Student: What is the starting design, and how does it sit on its target?

Tutor: It is a 79-residue minibinder against a DUF2293 domain-containing protein from Hyphomicrobiales. Its second and third helices lie against a mostly helical surface of the target. All structures and binding effects here are computed, not measured.

Student: So we have these sequences.

Target: MISDKAYRLRQVRKTLKLMIPNASLYDFQKVMTIAEGSHLRHLPSPILAWRSVTTHIRHNHTQYDALLEEGYDIESAKHFVLDIMNETLELWGATKRIEVNEISEIEE

Starting binder: SLEEIAQRIYQYLLSKGMSEEEAEKFIGHFVRMVREAVEKLEEEGESEEAKSLEIRRLGRGAARLADFLAERERAKASQ

Folding the sequences together gives this model.
């Protein structure tokens, strides 16, 4: 039980090192914290890693939450941040990108 | 510049049929959001280049949102 959780988190960390190789240590650690605390931690490690990355970027590297405070709905906020999130991924060395329909799935 | 970006988005929204009142409200939200982001970068000691890049980045996001809002309103009108 405990070794299975440790194994999954190790696989998430390994995946993240490949997925976002140029992210700062701070950002890498924030993503790991999200993955460790996620209620979705039962997902395969690559899927959990990707969701943790996109969640971190959306809340901490965009104005997503500020847009919701202004009264924009979730769909509007996602459209504002889409290109900004993909630019952040590019800076972090990721080859994978976010599609608009993917943002909706992530929020689910 | 922020003013140039805001003016282009404003004119775009008008060209898509958004009212002047709605377009002004959108631009007001955008400008306030950019000012707050730039103030945060200033508090963190970031360069003028970093602030300029953030303004352009937020401007691209605003343009995408403007496209979405204009398209959504057109879709509602055609139902």
């Amino acid at each position: 039980m405990i070794s299975d959780k440790a194994y999954r988190l190790r696989q998430v960390r390994k995946t993240l090192k490949l997925m976002i190789p140029n992210a700062s240590l701070y950002d890498f650690q924030k993503v790991m914290t999200i993955a460790e605390g996620s209620h979705l931690r039962h997902l395969p490690s690559p899927i959990l890693a990707w969701r943790s990355v996109t969640t971190h970027i959306r809340h901490n590297h965009t104005q997503y939450d500020a847009l919701l405070e202004e009264g924009y709905d979730i769909e509007s906020a996602k459209h504002f941040v889409l290109d900004i999130m993909n630019e952040t991924l590019e800076l972090w060395g990721a080859t994978k990108r976010i599609e608009v329909n993917e943002i909706s799935e992530i929020e689910e | 510049s922020l003013e140039e970006i805001a003016q282009r988005i404003y004119q775009y929204l008008l060209s898509k049929g958004m009212s002047e009142e709605e377009a002004e409200k959108f631009i007001g939200h955008f400008v306030r959001m950019v000012r707050e982001a730039v103030e945060k970068l200033e508090e963190e000691g970031e360069s003028e280049e970093a602030k300029s890049l953030e303004i352009r980045r937020l401007g691209r996001g605003a343009a995408r949102l403007a496209d979405f809002l204009a398209e959504r309103e057109r879709a509602k009108a055609s139902q």

Which residues meet?

Tutor: The binder's Phe26, His29, Met33, Leu58 and Leu65 gather around the target's Tyr72 and Phe80. Nearby, binder arginines pair with the target's acidic Glu70, Asp73, Asp83 and Glu87. Each variant is compared with the incumbent, the best design so far.

Student: Take Arg57Asp. The binder's Arg57 hydrogen-bonds to the backbone of target His61 and rests against Ile84. What happens?

Tutor: It is predicted to impair binding, so the starting design stays. No reliable pose emerges. Aspartate probably brings an unwelcome negative charge near the target's Glu87.

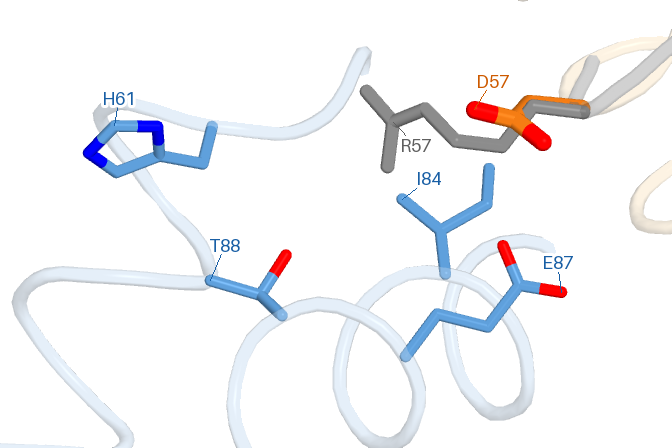
Arg57Asp near target His61, Ile84 and Glu87, with the old side chain gray, the new one orange and target residues blue. Here and below, any dashes link polar atoms that lie close in one sampled model; only those that persist from model to model count as bonds in the text.

Student: What about Met33Tyr + Arg57His + Arg60Leu? Besides Arg57, this replaces Met33, which touches target Gln63, Leu67 and Phe80, and Arg60, which pairs with target Glu87.

Tutor: A large predicted loss, with no dependable pose. Crowding by tyrosine or the removal of positive charges could be responsible, but the replacements cannot be separated.

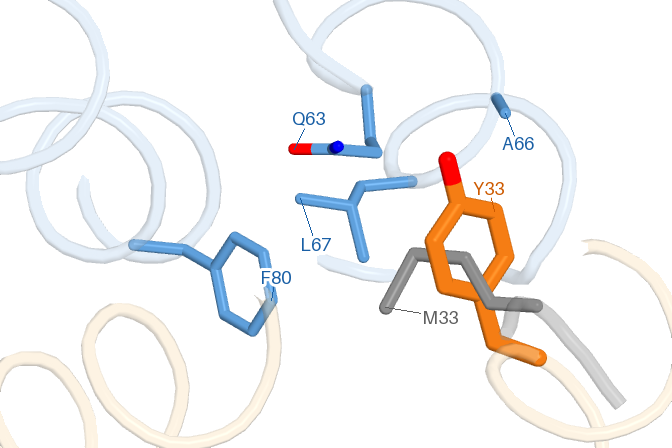
Met33Tyr beside target Gln63, Leu67 and Phe80.

Student: And Leu65Phe, where leucine lies against target Tyr72, Ser76 and Phe80?

Tutor: Predicted binding is essentially unchanged, and leucine stays. Phenylalanine keeps the same partners. Binder Phe26 now reaches target Phe80, while binder His29 loses its hydrogen bond to target Tyr72, so the shifts may cancel.

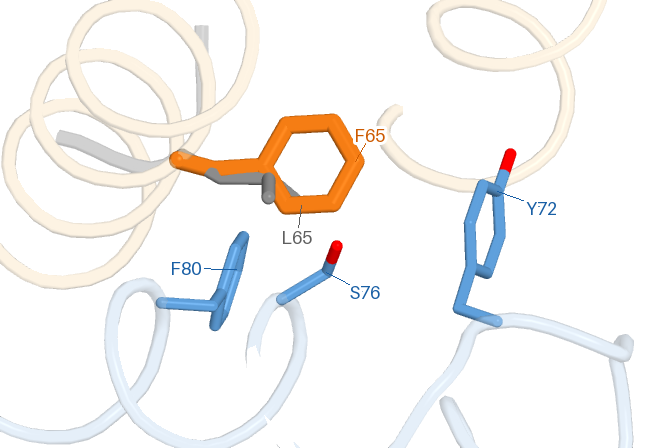
Leu65Phe among target Tyr72, Ser76 and Phe80.

Student: In the third helix, Glu54 only grazes target Gln63. How does Glu54Met fare?

Tutor: It is computed to be favorable and becomes the incumbent. Methionine makes no consistent target contact, so contacts don't explain it. Removing a negative charge near an acidic surface may help.

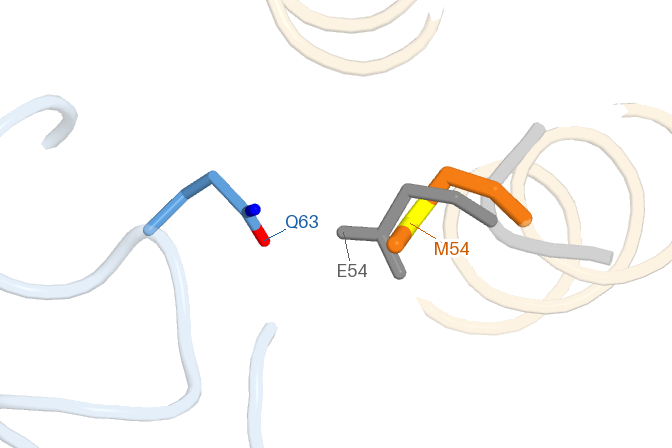
Glu54Met near target Gln63.

Student: Lys16Gln + Glu24Arg changes the first and second helices, at positions with no lasting target contact. What follows?

Tutor: A predicted gain, and both are carried forward. Neither new residue engages the target. The pair makes the binder slightly more positive, which might suit this surface, though neither can be credited alone.

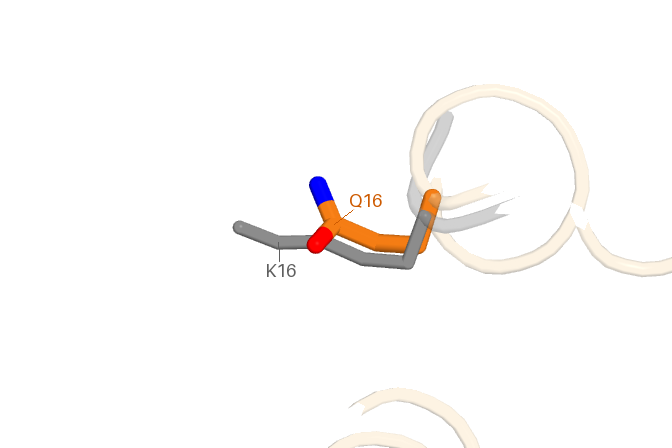
Lys16Gln, with no target residue close enough to draw.

Student: What does Met33Asp do to the contact with target Gln63, Leu67 and Phe80?

Tutor: It is predicted to impair binding severely and is dropped. The pose becomes uncertain. Burying a charge against leucine and phenylalanine is probably costly, especially with the target's Glu70 nearby.

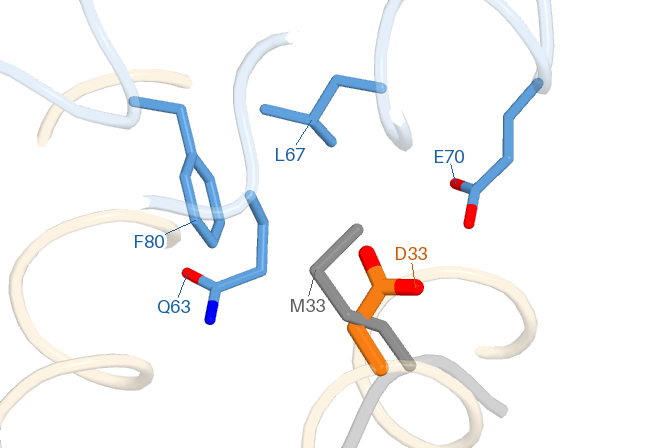
Met33Asp beside target Gln63, Leu67, Glu70 and Phe80.

Student: In the incumbent, Arg57 forms a salt bridge with target Glu87, and Ser78 has no regular partner. What about Arg57Lys + Ser78Ala?

Tutor: The pair is computed to be about neutral and is not kept. Lys57 leans on target Ile84 instead of bridging, and Ala78 stays out of contact. That salt bridge may be dispensable.

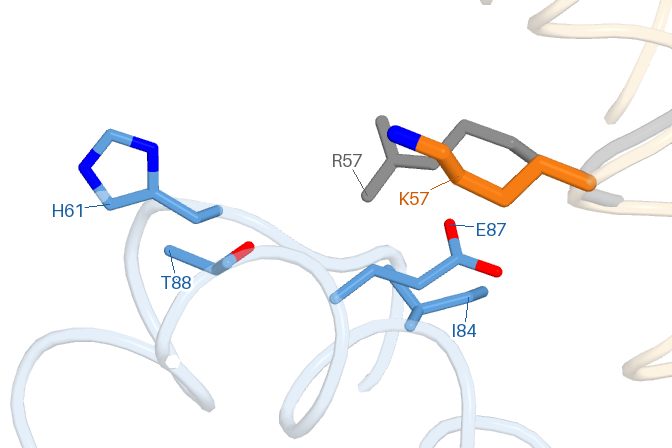
Arg57Lys near target His61, Ile84 and Glu87.

Student: Consider Met33Ile + Arg57Lys + Ala62Gly. Met33 and Arg57 sit as before, and Ala62 just brushes target Phe80.

Tutor: This variant is predicted to improve binding and takes over as incumbent. Ile33 touches target Gln63 and Ala66, Lys57 bridges to Glu87, and Gly62 still only skims Phe80. Binder Phe30 now settles against that ring. Smaller neighbors may let it approach, but no replacement is isolated.

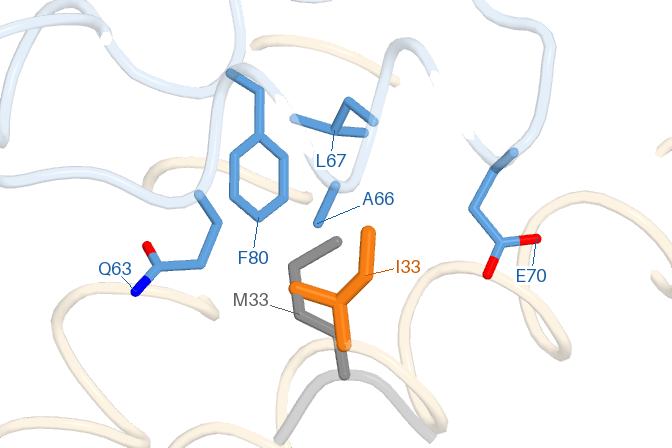
Met33Ile near target Gln63, Ala66, Leu67 and Phe80.

Student: Arg32 pairs with target Glu70, and Leu58 sits against target Gln63 and Phe80. How does Arg32Lys + Leu58Phe do?

Tutor: The predicted loss is large, so the incumbent holds. Lys32 keeps the salt bridge, Phe58 adds target Ile84, and binder Arg72 gains a hydrogen bond to target Ser76. However, binder Leu65 loses target Tyr72. The larger ring may shift the helix, although lysine could also contribute.

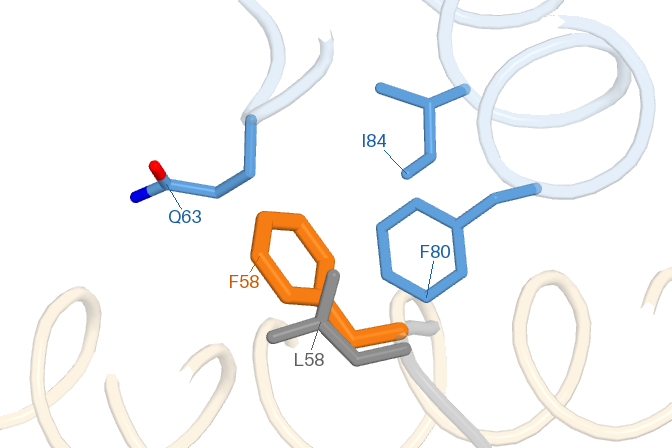
Leu58Phe against target Gln63, Phe80 and Ile84.

Student: And Phe26Arg + Phe30Leu + Leu58Tyr? Phe26 rests on target Tyr72, while Phe30 and Leu58 both meet target Phe80.

Tutor: It is computed to be strongly unfavorable, with no trustworthy pose. Changing so much of the packing around both target rings probably disrupts the fit, though the blame cannot be divided.

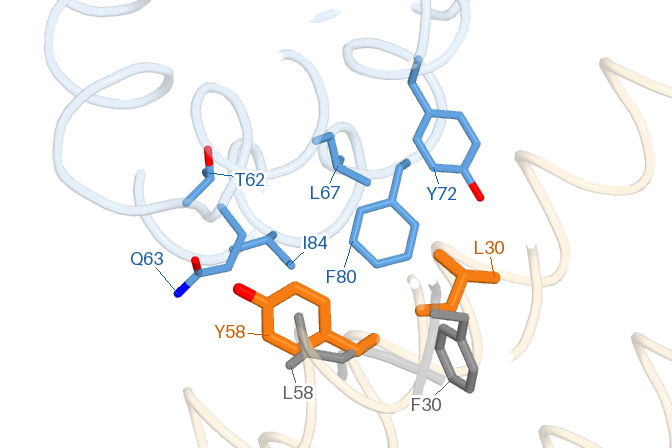
Leu58Tyr and Phe30Leu near target Gln63, Leu67, Tyr72 and Phe80.

Student: What of Gly62Gln + Arg64Tyr + Arg72Met? Gly62 lies close to target Phe80. Arg64 runs along target His79 and Leu82 and pairs with Asp83, and Arg72 pairs with target Asp73 and Glu75.

Tutor: Predicted binding suffers a large loss, and the variant cannot be placed with confidence. It removes charges that complement the acidic surface and adds bulk beside target Phe80. Either could matter.

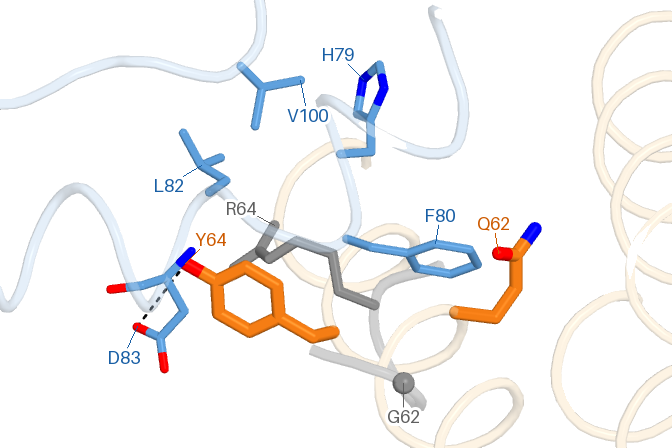
Arg64Tyr and Gly62Gln near target His79, Phe80, Leu82 and Asp83.

Student: Suppose only Phe26Met is made, at the contact with target Tyr72.

Tutor: That is predicted to impair binding, and phenylalanine stays. Methionine hardly reaches the tyrosine, suggesting that a broad, rigid ring covers it better than a flexible chain.

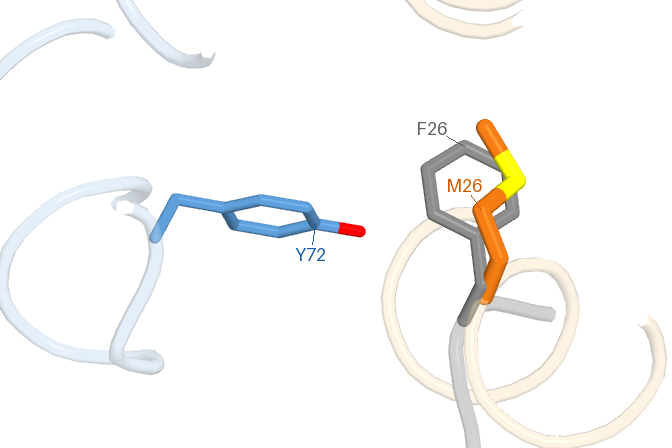
Phe26Met beside target Tyr72.

Student: Glu36, in the second helix, has no stable target contact. What does Glu36Lys bring?

Tutor: No appreciable predicted change, so it is left behind. Lysine finds no partner either, and binder Ile33 slips off target Ala66. Added positive charge apparently doesn't help everywhere.

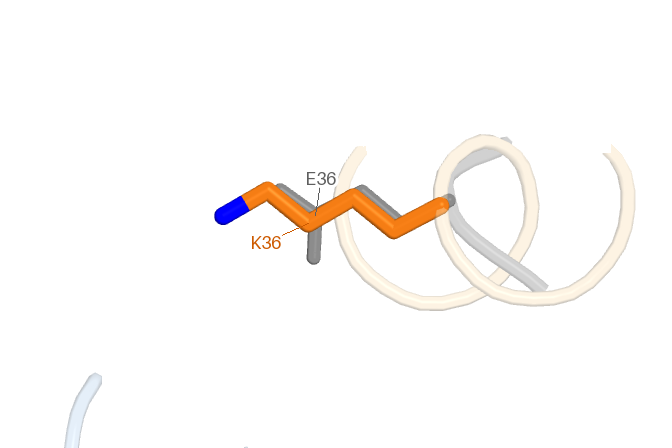
Glu36Lys, with no target residue within drawing range.

Student: His29 touches target Glu70 and hydrogen-bonds to Tyr72, and Phe30 meets target Phe80. How about His29Leu + Phe30His?

Tutor: The pair is computed to be highly unfavorable and is discarded. Both positions keep their neighbors, but leucine cannot make the hydrogen bond, and histidine puts a more polar ring against target Phe80. Either may hurt. Binder Ile33 also loses target Ala66.

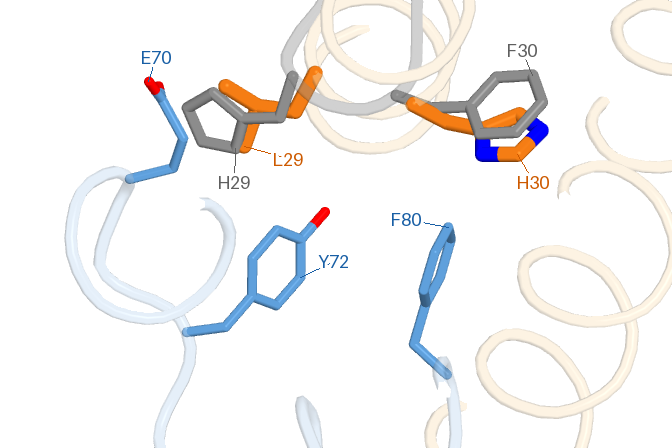
His29Leu and Phe30His near target Glu70, Tyr72 and Phe80.

Student: Take Glu3Ala + Lys57Arg + Gly61Ser. Glu3 is off the interface, Lys57 pairs with target Glu87, and Gly61 lightly touches target His79 and Phe80.

Tutor: They give a large predicted loss. Ala3 stays out of contact and Arg57 keeps the bridge. Ser61 presses on target Phe80 and hydrogen-bonds to its backbone, and binder Arg72 bonds to target Ser76. These added contacts don't explain a loss. Serine may crowd a close approach between helices, but it isn't tested alone.

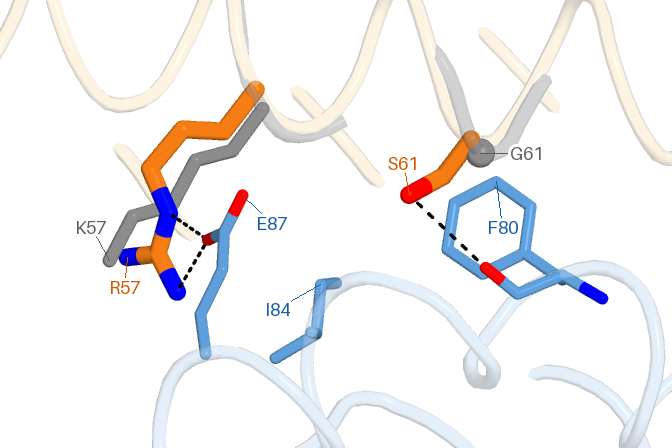
Lys57Arg and Gly61Ser near target Phe80, Ile84 and Glu87.

Student: And Phe30Tyr + Phe68Arg + Leu69Ala? Phe30 meets target Phe80, Phe68 covers target Glu75, Ser76 and His79, and Leu69 grazes target Tyr72 and Ser76.

Tutor: Together they are predicted to impair binding sharply, and none is kept. Tyr30 and Arg68 retain those partners, with Arg68 adding a hydrogen bond to target Ser76, and binder Arg60 gains a bridge to target Asp83. But Ala69 loses contact, and binder His29 no longer bonds to target Tyr72. The new polar contacts may not repay the lost nonpolar surface.

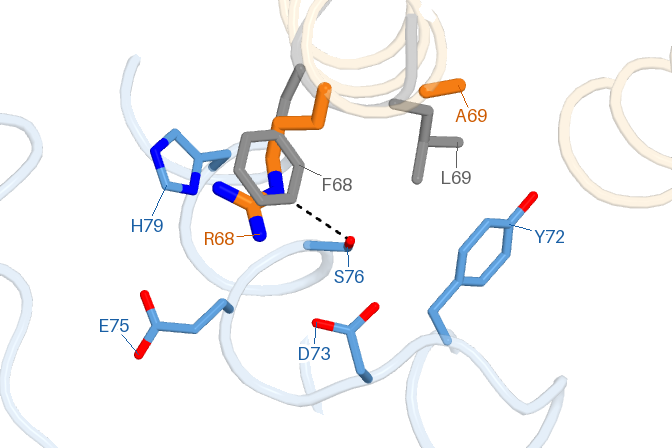
Phe68Arg and Leu69Ala near target Tyr72, Glu75, Ser76 and His79.

Student: What does Arg72Tyr do by itself, where the binder's arginine bridges to target Asp73 and Glu75?

Tutor: It produces a large predicted loss, so arginine remains. Tyrosine holds no lasting target contact. Those salt bridges likely anchor this end of the helix, which also fits the earlier variant containing Arg72Met.

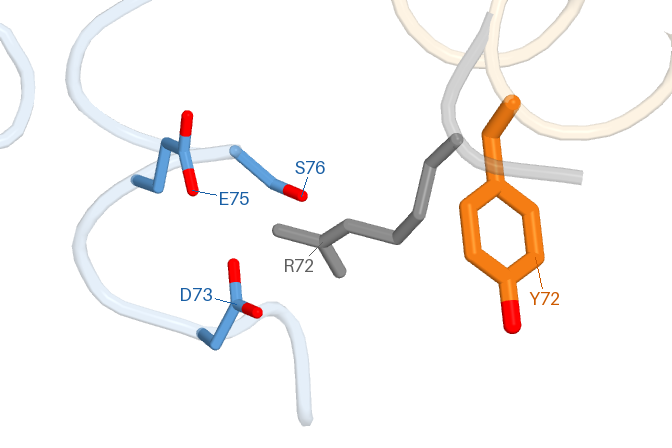
Arg72Tyr near target Asp73, Glu75 and Ser76.

Student: And Lys57Val, at the salt bridge to target Glu87?

Tutor: It is computed to be favorable, making a new incumbent. Valine nestles against target Asp83, Ile84 and Glu87. Binder Leu53 now meets target Glu87, and Met54 meets target Ile84. Binder Arg60 gives up its Glu87 bridge and lies against Asp83, while Ile33 leaves target Ala66. A compact nonpolar residue probably lets the helices sit closer, without the repulsion aspartate would bring.

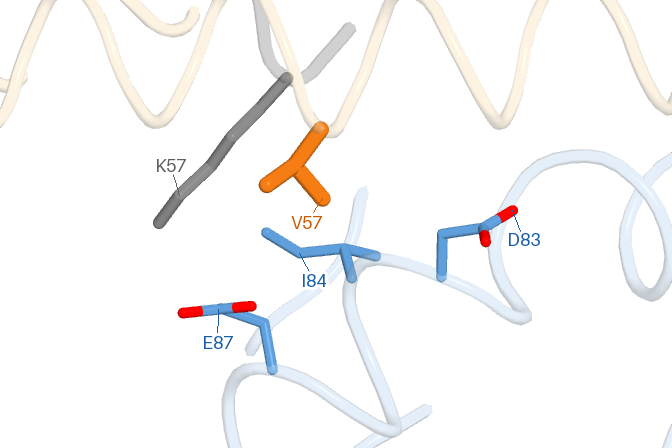
Lys57Val against target Asp83, Ile84 and Glu87.

Student: Which design comes out best overall?

Tutor: That last incumbent, carrying Lys16Gln + Glu24Arg + Met33Ile + Glu54Met + Arg57Val + Ala62Gly. It shows a large predicted gain over the start, and its interface is modelled with confidence.

Final binder: SLEEIAQRIYQYLLSQGMSEEEARKFIGHFVRIVREAVEKLEEEGESEEAKSLMIRVLGRGGARLADFLAERERAKASQ

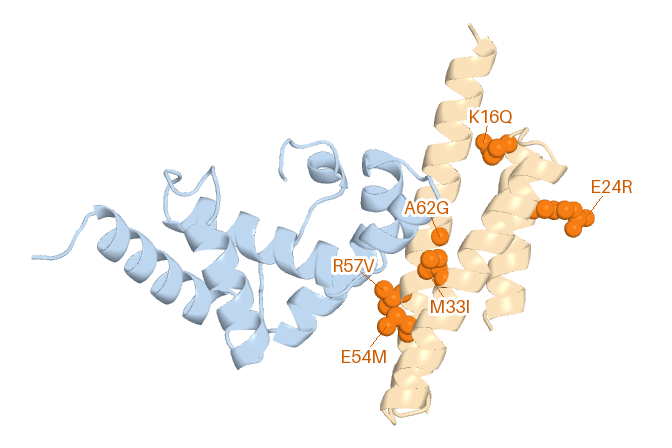
The final complex, with the target pale blue, the binder pale orange and side chains that differ from the start as orange spheres.

Student: So what does this target want from a binder?

Tutor: The predictions favor a close-fitting, largely nonpolar center around the target's Tyr72 and Phe80. On the binder, that means phenylalanine at 26, isoleucine or methionine at 33, and leucine or phenylalanine at 65. They also favor keeping His29 for hydrogen bonding, along with Phe30, Leu58, Phe68 and the glycines at 61 and 62, though that evidence comes from combined replacements. Near the target's Ile84, they prefer valine at binder position 57 and methionine over glutamate at 54.

Around this center, binder arginines at 32, 60, 64 and 72 meet the target's Glu70, Asp83 and Asp73, with the clearest support for Arg72. The predictions argue against aspartate at binder positions 33 or 57 and, less directly, against extra bulk at 58, 61 or 62. An added hydrogen bond or salt bridge does not by itself mean better predicted binding, so the packing around the target's aromatic rings is worth preserving.